# Nanobody mutations against an Amycolatopsis anti-anti-sigma factor

The nanobody covers a surface of the Amycolatopsis anti-anti-sigma factor made of a short strand and neighboring helices. The strand offers backbone groups for hydrogen bonding, while the helices present hydrophobic side chains interspersed with serines and charged residues.

Target sequence: MTTALALVATTGGDGDRTLTATGEIDMSNAAEFGAALDRELASGAAVTVDLTGVTYLDSAGVSALFDRAADHDLRLRAPRLLERVLRISGLTEAVKVTIC

Starting nanobody (VHH): EVQLVESGGGVVQPGRSLRLSCAASGFTISGSAMHWVRQAPGKGLEWIGNINQSGGTYYNPSLKSLVTISRDDSTNTLYLQMNSLRAEDTAIYYCARFVAFKDFDDEDAFYWGKGTLVTVSS

Modelled complex:
Amino acid sequence: MTTALALVATTGGDGDRTLTATGEIDMSNAAEFGAALDRELASGAAVTVDLTGVTYLDSAGVSALFDRAADHDLRLRAPRLLERVLRISGLTEAVKVTIC
Amino acid sequence: EVQLVESGGGVVQPGRSLRLSCAASGFTISGSAMHWVRQAPGKGLEWIGNINQSGGTYYNPSLKSLVTISRDDSTNTLYLQMNSLRAEDTAIYYCARFVAFKDFDDEDAFYWGKGTLVTVSS
Repeated sequence: MTTALALVATTGGDGDRTLTATGEIDMSNAAEFGAALDRELASGAAVTVDLTGVTYLDSAGVSALFDRAADHDLRLRAPRLLERVLRISGLTEAVKVTIC
Repeated sequence: EVQLVESGGGVVQPGRSLRLSCAASGFTISGSAMHWVRQAPGKGLEWIGNINQSGGTYYNPSLKSLVTISRDDSTNTLYLQMNSLRAEDTAIYYCARFVAFKDFDDEDAFYWGKGTLVTVSS
């Protein structure tokens, strides 16, 4: 049984890109998540990853985000329940995080 | 049962170096993202850095030039090398294993060691 993850890319009215993840991100799909990030980042535009619909995030998912943060303008939108995990894991030091 | 035991803390003079160890049991250290986090007296938790399953390392930008994280898979041990220690580096140092965030309960997302105290003092 595969882990359920839906990834939707949208472009806002000002050209900013958002990749919205819904469901679970784990080792079984972290490569797919990373590939989707790479596609959105390829233009050089800022990309916001919307994690507000994510119900499970493991270390493979966190690593996918870290791997892209150093060389790109990557931003996160996250639910309040995820804030402590993002802070303790250090993502708030690597990218701009907006709590929704 | 997962256990993390830090060691190597103590009193050290400013400008010196110190290596902390974190012995892990109950899981294979290379199968998880492992973190070092510290808490100075009267302060909140400050993330130092991590090492992921593939061996990639990421550091707090404010500490990047002063610290190095490594692991030894044969002894299941995580290390933190700290150089050019300053009084502001006085803190309890924790290793942590990140497992996963789930819907309701971020308090089970990390396994924590008990911490080791580093005091940087003349």

Residues are numbered sequentially along each chain, with no antibody numbering scheme. The structures and effects on binding all come from computation, so they are plausible estimates and have not been measured. Each step mutates the baseline, meaning the best design so far.

At the start, the binder's CDR3 loop spans the target's strand and the helical patch around Val85, and CDR2 reaches target Ser59 and Asp67. The framework also takes part: Leu45 and Trp112 rest against target Ile88, and Trp47 lies across target Phe66, Ser89, Gly90 and Glu93.

Step 1. The mutation is lysine in place of Phe98, a CDR3 residue whose ring lies against target Asp58, Ser59, Val62 and Val85. It is strongly disfavored by the calculation, and the baseline stays. No reliable bound arrangement emerges. Lysine could in principle pair with the target's aspartate, but losing the ring and bringing a charge near the valines probably costs much more.

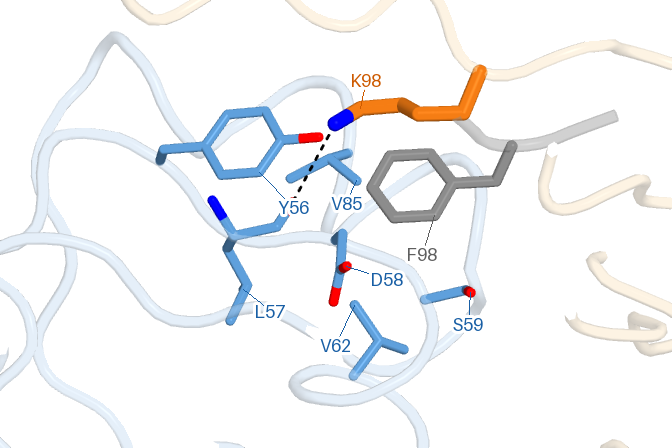
Lysine in place of Phe98 near target Asp58, Ser59, Val62 and Val85, with the old side chain gray, the new one orange and target residues blue. Each close-up shows one of several predicted models, with close polar atoms joined by dashes; some don't hold up in repeat predictions, and the text doesn't count them.

Step 2. Leucine goes in place of Phe101 and methionine in place of Phe110, both in CDR3. Phe101 contacts target Leu81, Leu82 and Val85 and shares a backbone hydrogen bond with target Leu57; Phe110 covers target Val85, Ile88 and Ser89. The calculation strongly disfavors the pair, which is dropped. The binder's placement becomes uncertain. Both replacements are hydrophobic, so ring shape or size likely matters at one or both positions.

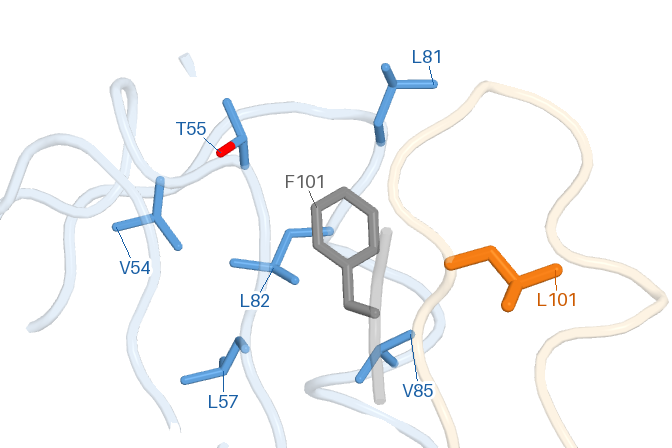
Leucine in place of Phe101, overlaid on the earlier pose, near target Leu57, Leu81, Leu82 and Val85.

Step 3. This step puts proline in place of Ala109, a CDR3 residue that only grazes target Val85. The mutation is favored and enters the baseline. Pro109 sits against that valine, while binder Phe101 gains packing with target Leu57 and binder Asp108 forms a salt bridge with target Arg84. Proline adds nonpolar surface and restricts the backbone, which may hold the loop in a shape that suits the target.

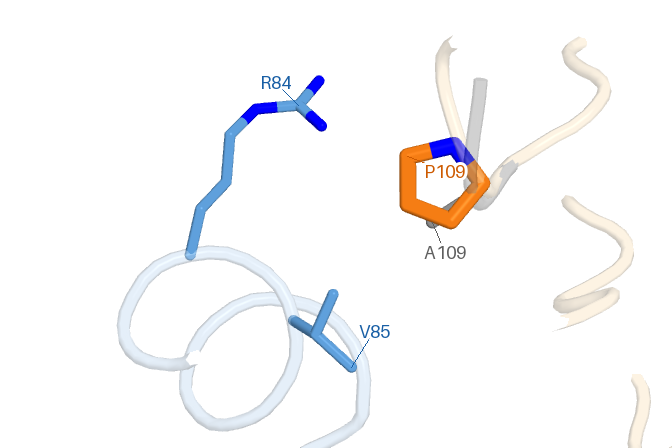
Proline in place of Ala109, beside target Arg84 and Val85.

Step 4. Tryptophan is tried in place of Lys102, which extends from CDR3 along target Tyr56. This variant is strongly disfavored and set aside. With no dependable model of the complex, the cause is unclear, though a broad, rigid ring may not fit where a slender chain does.

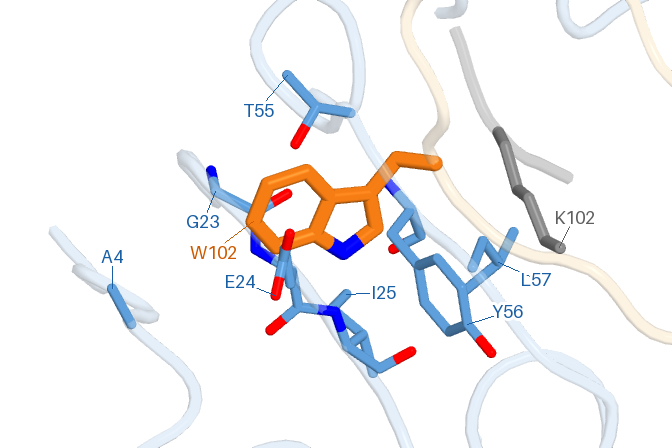
Tryptophan in place of Lys102, overlaid on the earlier pose, near target Glu24, Thr55 and Tyr56.

Step 5. CDR3 receives lysine in place of Val99 and tyrosine in place of Ala100. The valine brushes target Asp58 and Ser59, and the alanine fits against target Tyr56 and Asp58. Together they are heavily disfavored, so neither is kept. The calculation cannot place the binder with confidence. Tyrosine may crowd the target's strand, but its effect cannot be separated from that of the added charge.

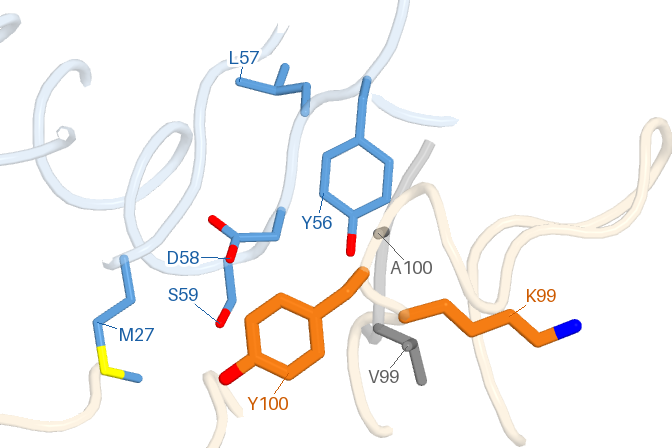
Lysine in place of Val99 and tyrosine in place of Ala100, overlaid on the earlier pose, near target Tyr56, Asp58 and Ser59.

Step 6. Isoleucine stands in place of Phe110, which in the baseline contacts target Val85 and Ile88. The calculation strongly disfavors it, and phenylalanine stays. The new contacts are too uncertain to describe. A shorter side chain that branches near the backbone probably cannot cover this helical patch as the flat ring does.

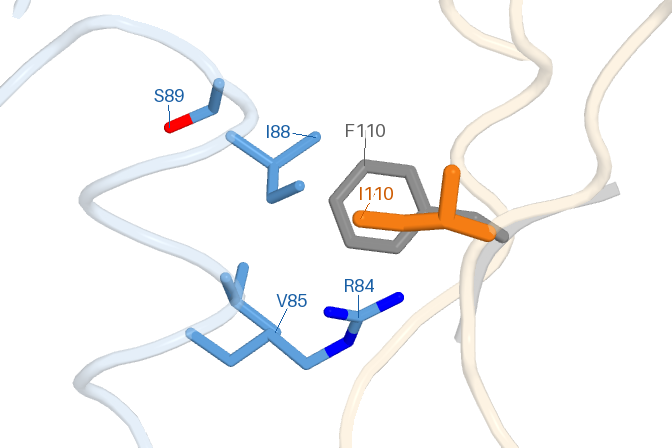
Isoleucine in place of Phe110, with target Arg84, Val85, Ile88 and Ser89.

Step 7. The mutations are valine in place of Phe101 and phenylalanine in place of Lys102. Phe101 now touches target Thr55, Leu57, Leu81, Leu82 and Val85, while Lys102 lies on target Tyr56. This combination is strongly disfavored and discarded. It yields no trustworthy complex. Valine may leave the hydrophobic patch underfilled, and a ring at binder position 102 may meet the same difficulty as in step 4.

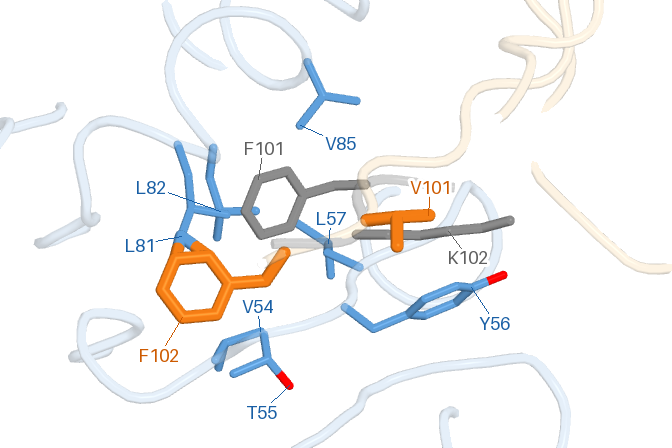
Valine in place of Phe101 and phenylalanine in place of Lys102, near target Tyr56, Leu57, Leu81, Leu82 and Val85.

Step 8. In CDR2, serine goes in place of Asn52, which has only marginal contact with target Ser63 and Asp67. The mutation is disfavored, leaving the baseline as it is. Ser52 still skims target Ser63 but no longer reaches the aspartate. A weak polar interaction may be lost, although contacts this light explain little.

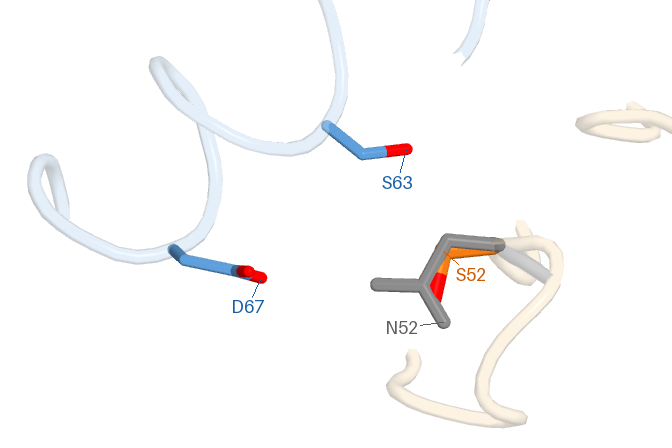
Serine in place of Asn52, with target Ser63 and Asp67.

Step 9. Asparagine in place of Val99 is combined with tyrosine in place of Asp103. Val99 lightly touches target Asp58 and Ser59; Asp103, also in CDR3, rests on target Thr55 and bonds to it backbone to backbone. The calculation has no clear preference, and the baseline is retained. These contacts persist, Tyr103 reaches target Leu81, and binder Phe104 meets target Thr55. Extra contact evidently need not improve predicted binding, perhaps because position 103 works mainly through its backbone.

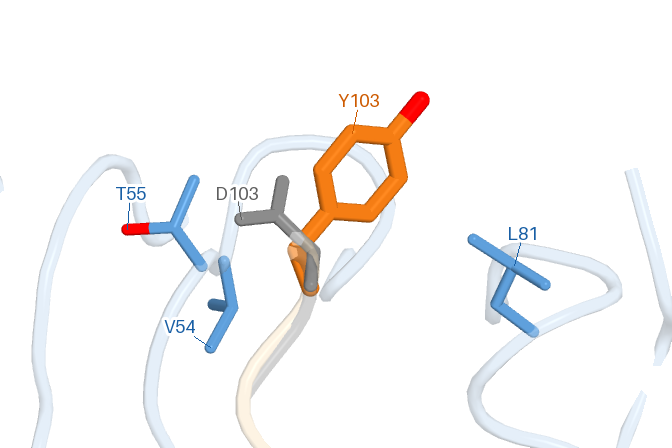
Tyrosine in place of Asp103, near target Val54, Thr55 and Leu81.

Step 10. Proline is put in place of Asp103, the backbone partner of target Thr55. The calculation disfavors this mutation, and it is not kept. Pro103 still touches the threonine, but the hydrogen bond disappears, as does binder Phe101's contact with the same residue. Proline has no amide hydrogen and constrains the chain, either of which could disrupt the pairing.

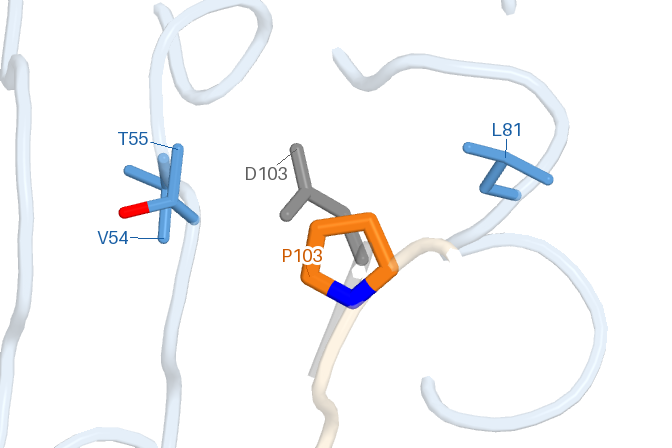
Proline in place of Asp103, near target Val54, Thr55 and Leu81.

Step 11. The binder takes glutamate in place of Val99, at the fringe of target Asp58 and Ser59, and glutamine in place of Phe110, which covers target Val85 and Ile88. The result is strongly disfavored, so the baseline holds. No convincing binding mode is found. Glutamine likely suits the hydrophobic patch poorly, and glutamate may be repelled by target Asp58; either could be responsible.

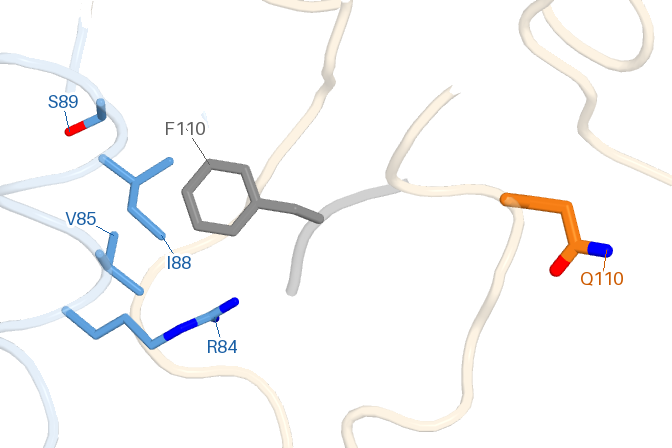
Glutamine in place of Phe110, overlaid on the earlier pose, near target Val85 and Ile88.

Step 12. Valine goes in place of Ala33 in CDR1, with alanine in place of Val99. Both original residues just reach target Ser59, and Val99 also grazes target Asp58. The calculation heavily disfavors the pair, and neither is carried forward. The modelled complex is unreliable, and the sparse original contacts do not account for so large an effect. Altered loop shape is one possibility.

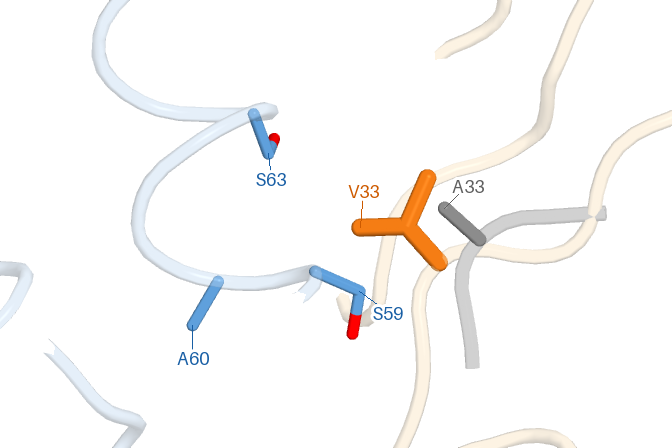
Valine in place of Ala33, with target Ser59, Ala60 and Ser63.

Step 13. Leucine in place of Phe101 is now tested alone, at the site formed by target Thr55, Leu57, Leu81, Leu82 and Val85. It is strongly disfavored, and Phe101 remains. The binder has no well-defined position on the target. Since nothing else changes, this suggests that hydrophobicity alone is insufficient and that the site needs the ring's reach or flat face.

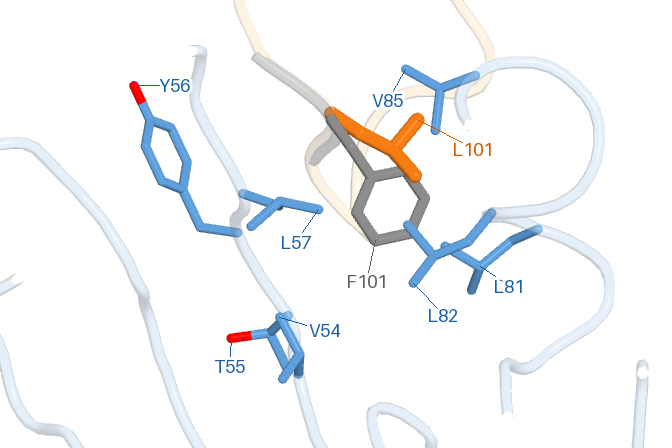
Leucine in place of Phe101, among target Thr55, Leu57, Leu81, Leu82 and Val85.

Step 14. This step puts phenylalanine in place of Ala33 and, in CDR2, glutamate in place of Gln53. In the baseline, Ala33 skims target Ser59, and Gln53 makes faint contact with target Met27, Ser59 and Ser63. Favored by the calculation, the pair joins the baseline. Phe33 lies against target Ser59, Val62 and Phe66, Glu53 hydrogen-bonds to target Ser59, and binder Val99 gains a backbone bond with that serine. The ring probably fills unused space beside the helix while glutamate secures a polar contact, but their contributions are not isolated.

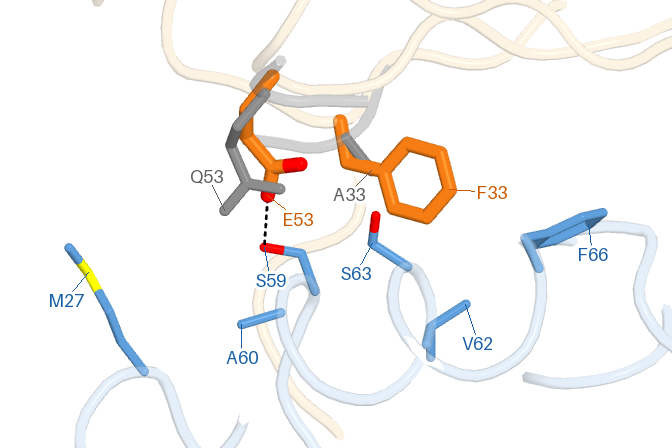
Phenylalanine in place of Ala33 and glutamate in place of Gln53, near target Ser59, Val62, Ser63 and Phe66.

Step 15. Leucines go in place of Phe98, which touches target Asp58, Ser59, Val62 and Val85, and Phe110, which touches target Val85 and Ile88. The calculation strongly disfavors the change, so both rings stay. Of those target contacts, Leu98 keeps only Val62 and Leu110 only Ile88. Binder Phe101 also loses packing with target Thr55 and Leu57. The smaller side chains seem unable to bridge across to target Val85, which may loosen the rest of CDR3.

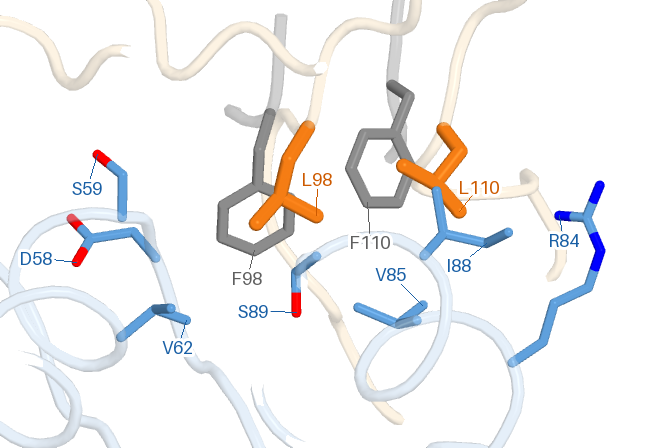
Leucines in place of Phe98 and Phe110, with target Asp58, Ser59, Val62, Val85 and Ile88.

Step 16. The mutation is arginine in place of Lys102, alongside target Tyr56. It is neither favored nor disfavored to any clear degree, and the baseline keeps lysine. Arginine lies against the same tyrosine, presumably because one flexible, positively charged chain serves much like another here.

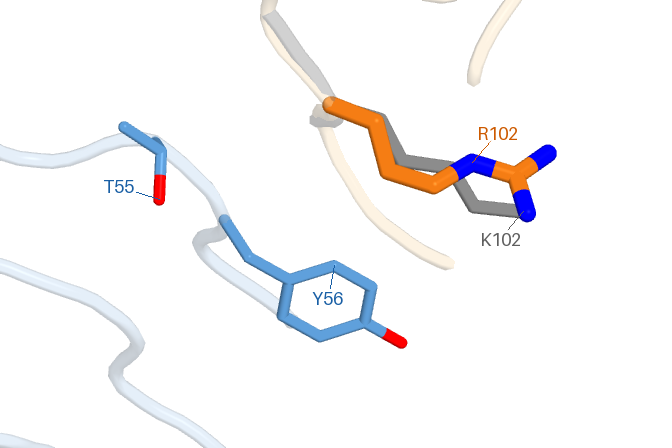
Arginine in place of Lys102, beside target Thr55 and Tyr56.

Step 17. Leucine is tried in place of the binder's Tyr58, a CDR2 residue that leans on target Phe66 and hydrogen-bonds to target Asp67. The variant is disfavored and dropped. Leucine preserves the nonpolar contact but has no hydroxyl to offer the aspartate, which is the likely cost.

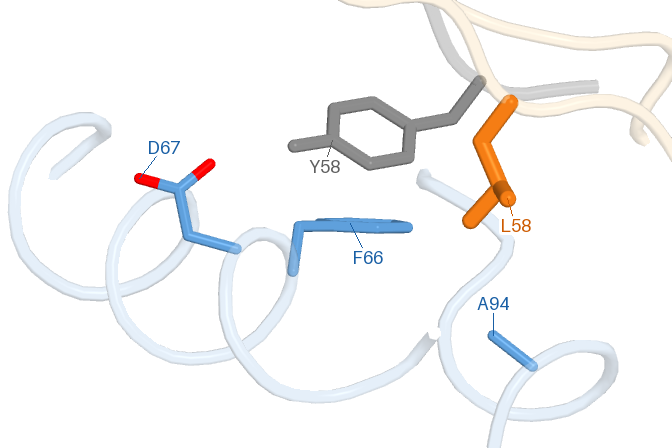
Leucine in place of binder Tyr58, near target Phe66 and Asp67.

Step 18. Glutamine in place of His35 accompanies asparagine in place of Lys102. The CDR1 histidine rests against target Ser89, and the lysine against target Tyr56. The calculation favors the pair, making this the new baseline. Gln35 hydrogen-bonds to the backbone of target Ile88, and Asn102 keeps the tyrosine contact. Binder Glu53 gains a bond to target Ser63, although binder Phe101 loses packing with target Leu57. The added hydrogen bonds may explain the gain, but neither mutation can be credited alone.

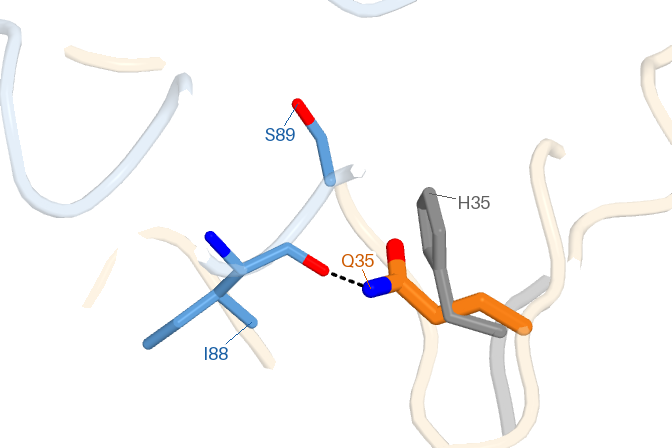
Glutamine in place of His35, with target Ile88 and Ser89.

Step 19. CDR3 takes glutamine in place of Asp103 and leucine in place of Phe104. Both original residues touch target Thr55, and Asp103 also bonds to its backbone. The calculation is essentially indifferent, so the baseline stands. Gln103 keeps those interactions and reaches target Leu81, whereas Leu104 has no consistent contact with the target. The gain and loss may cancel, or both may matter little.

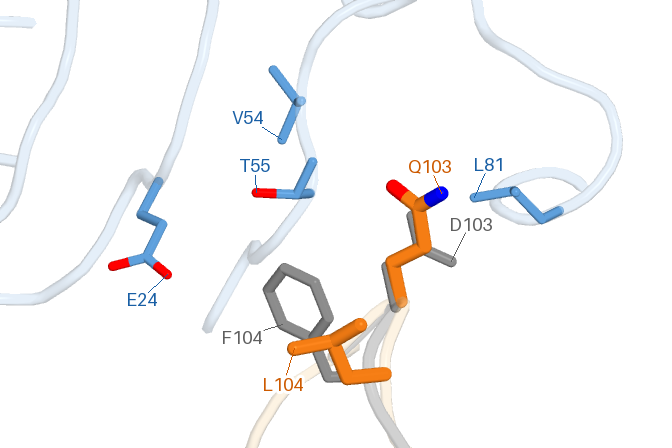
Glutamine in place of Asp103 and leucine in place of Phe104, near target Thr55 and Leu81.

The best design overall is the baseline from step 18, which the calculation strongly favors over the start. It carries Phe33, Gln35, Glu53, Asn102 and Pro109.

Final nanobody: EVQLVESGGGVVQPGRSLRLSCAASGFTISGSFMQWVRQAPGKGLEWIGNINESGGTYYNPSLKSLVTISRDDSTNTLYLQMNSLRAEDTAIYYCARFVAFNDFDDEDPFYWGKGTLVTVSS

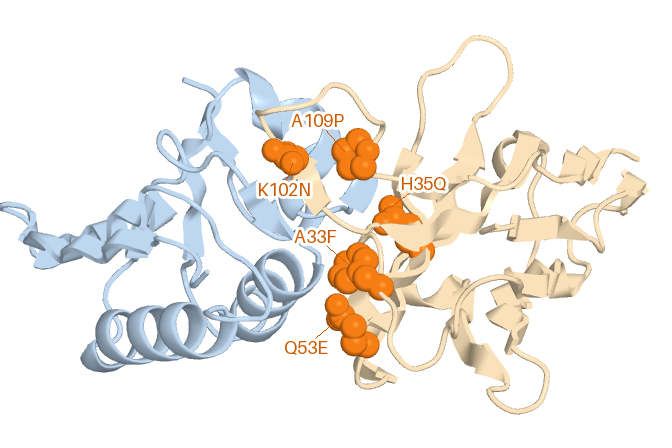
The whole final complex, with the target pale blue, the binder pale orange and side chains that differ from the start as orange spheres.

Against this target, the predictions favor phenylalanines at binder positions 98, 101 and 110, surrounding target Val85, with proline at 109 alongside. Framework Leu45, Trp47 and Trp112 extend the hydrophobic contact, though no step tests them. Along the target helix from Ser59 to Asp67, the preferred binder combines rings and hydrogen-bonding groups: Phe33 together with Glu53, plus the original Asn52 and Tyr58. Gln35, favored together with Asn102, adds a bond to the target's backbone.

There is more freedom at binder position 102, where lysine, arginine and asparagine appear acceptable, and at 103, provided its backbone still pairs with target Thr55. The predictions argue against tryptophan at 102 and proline at 103, and above all against replacing the central phenylalanines, even with aliphatic side chains that look like conservative choices.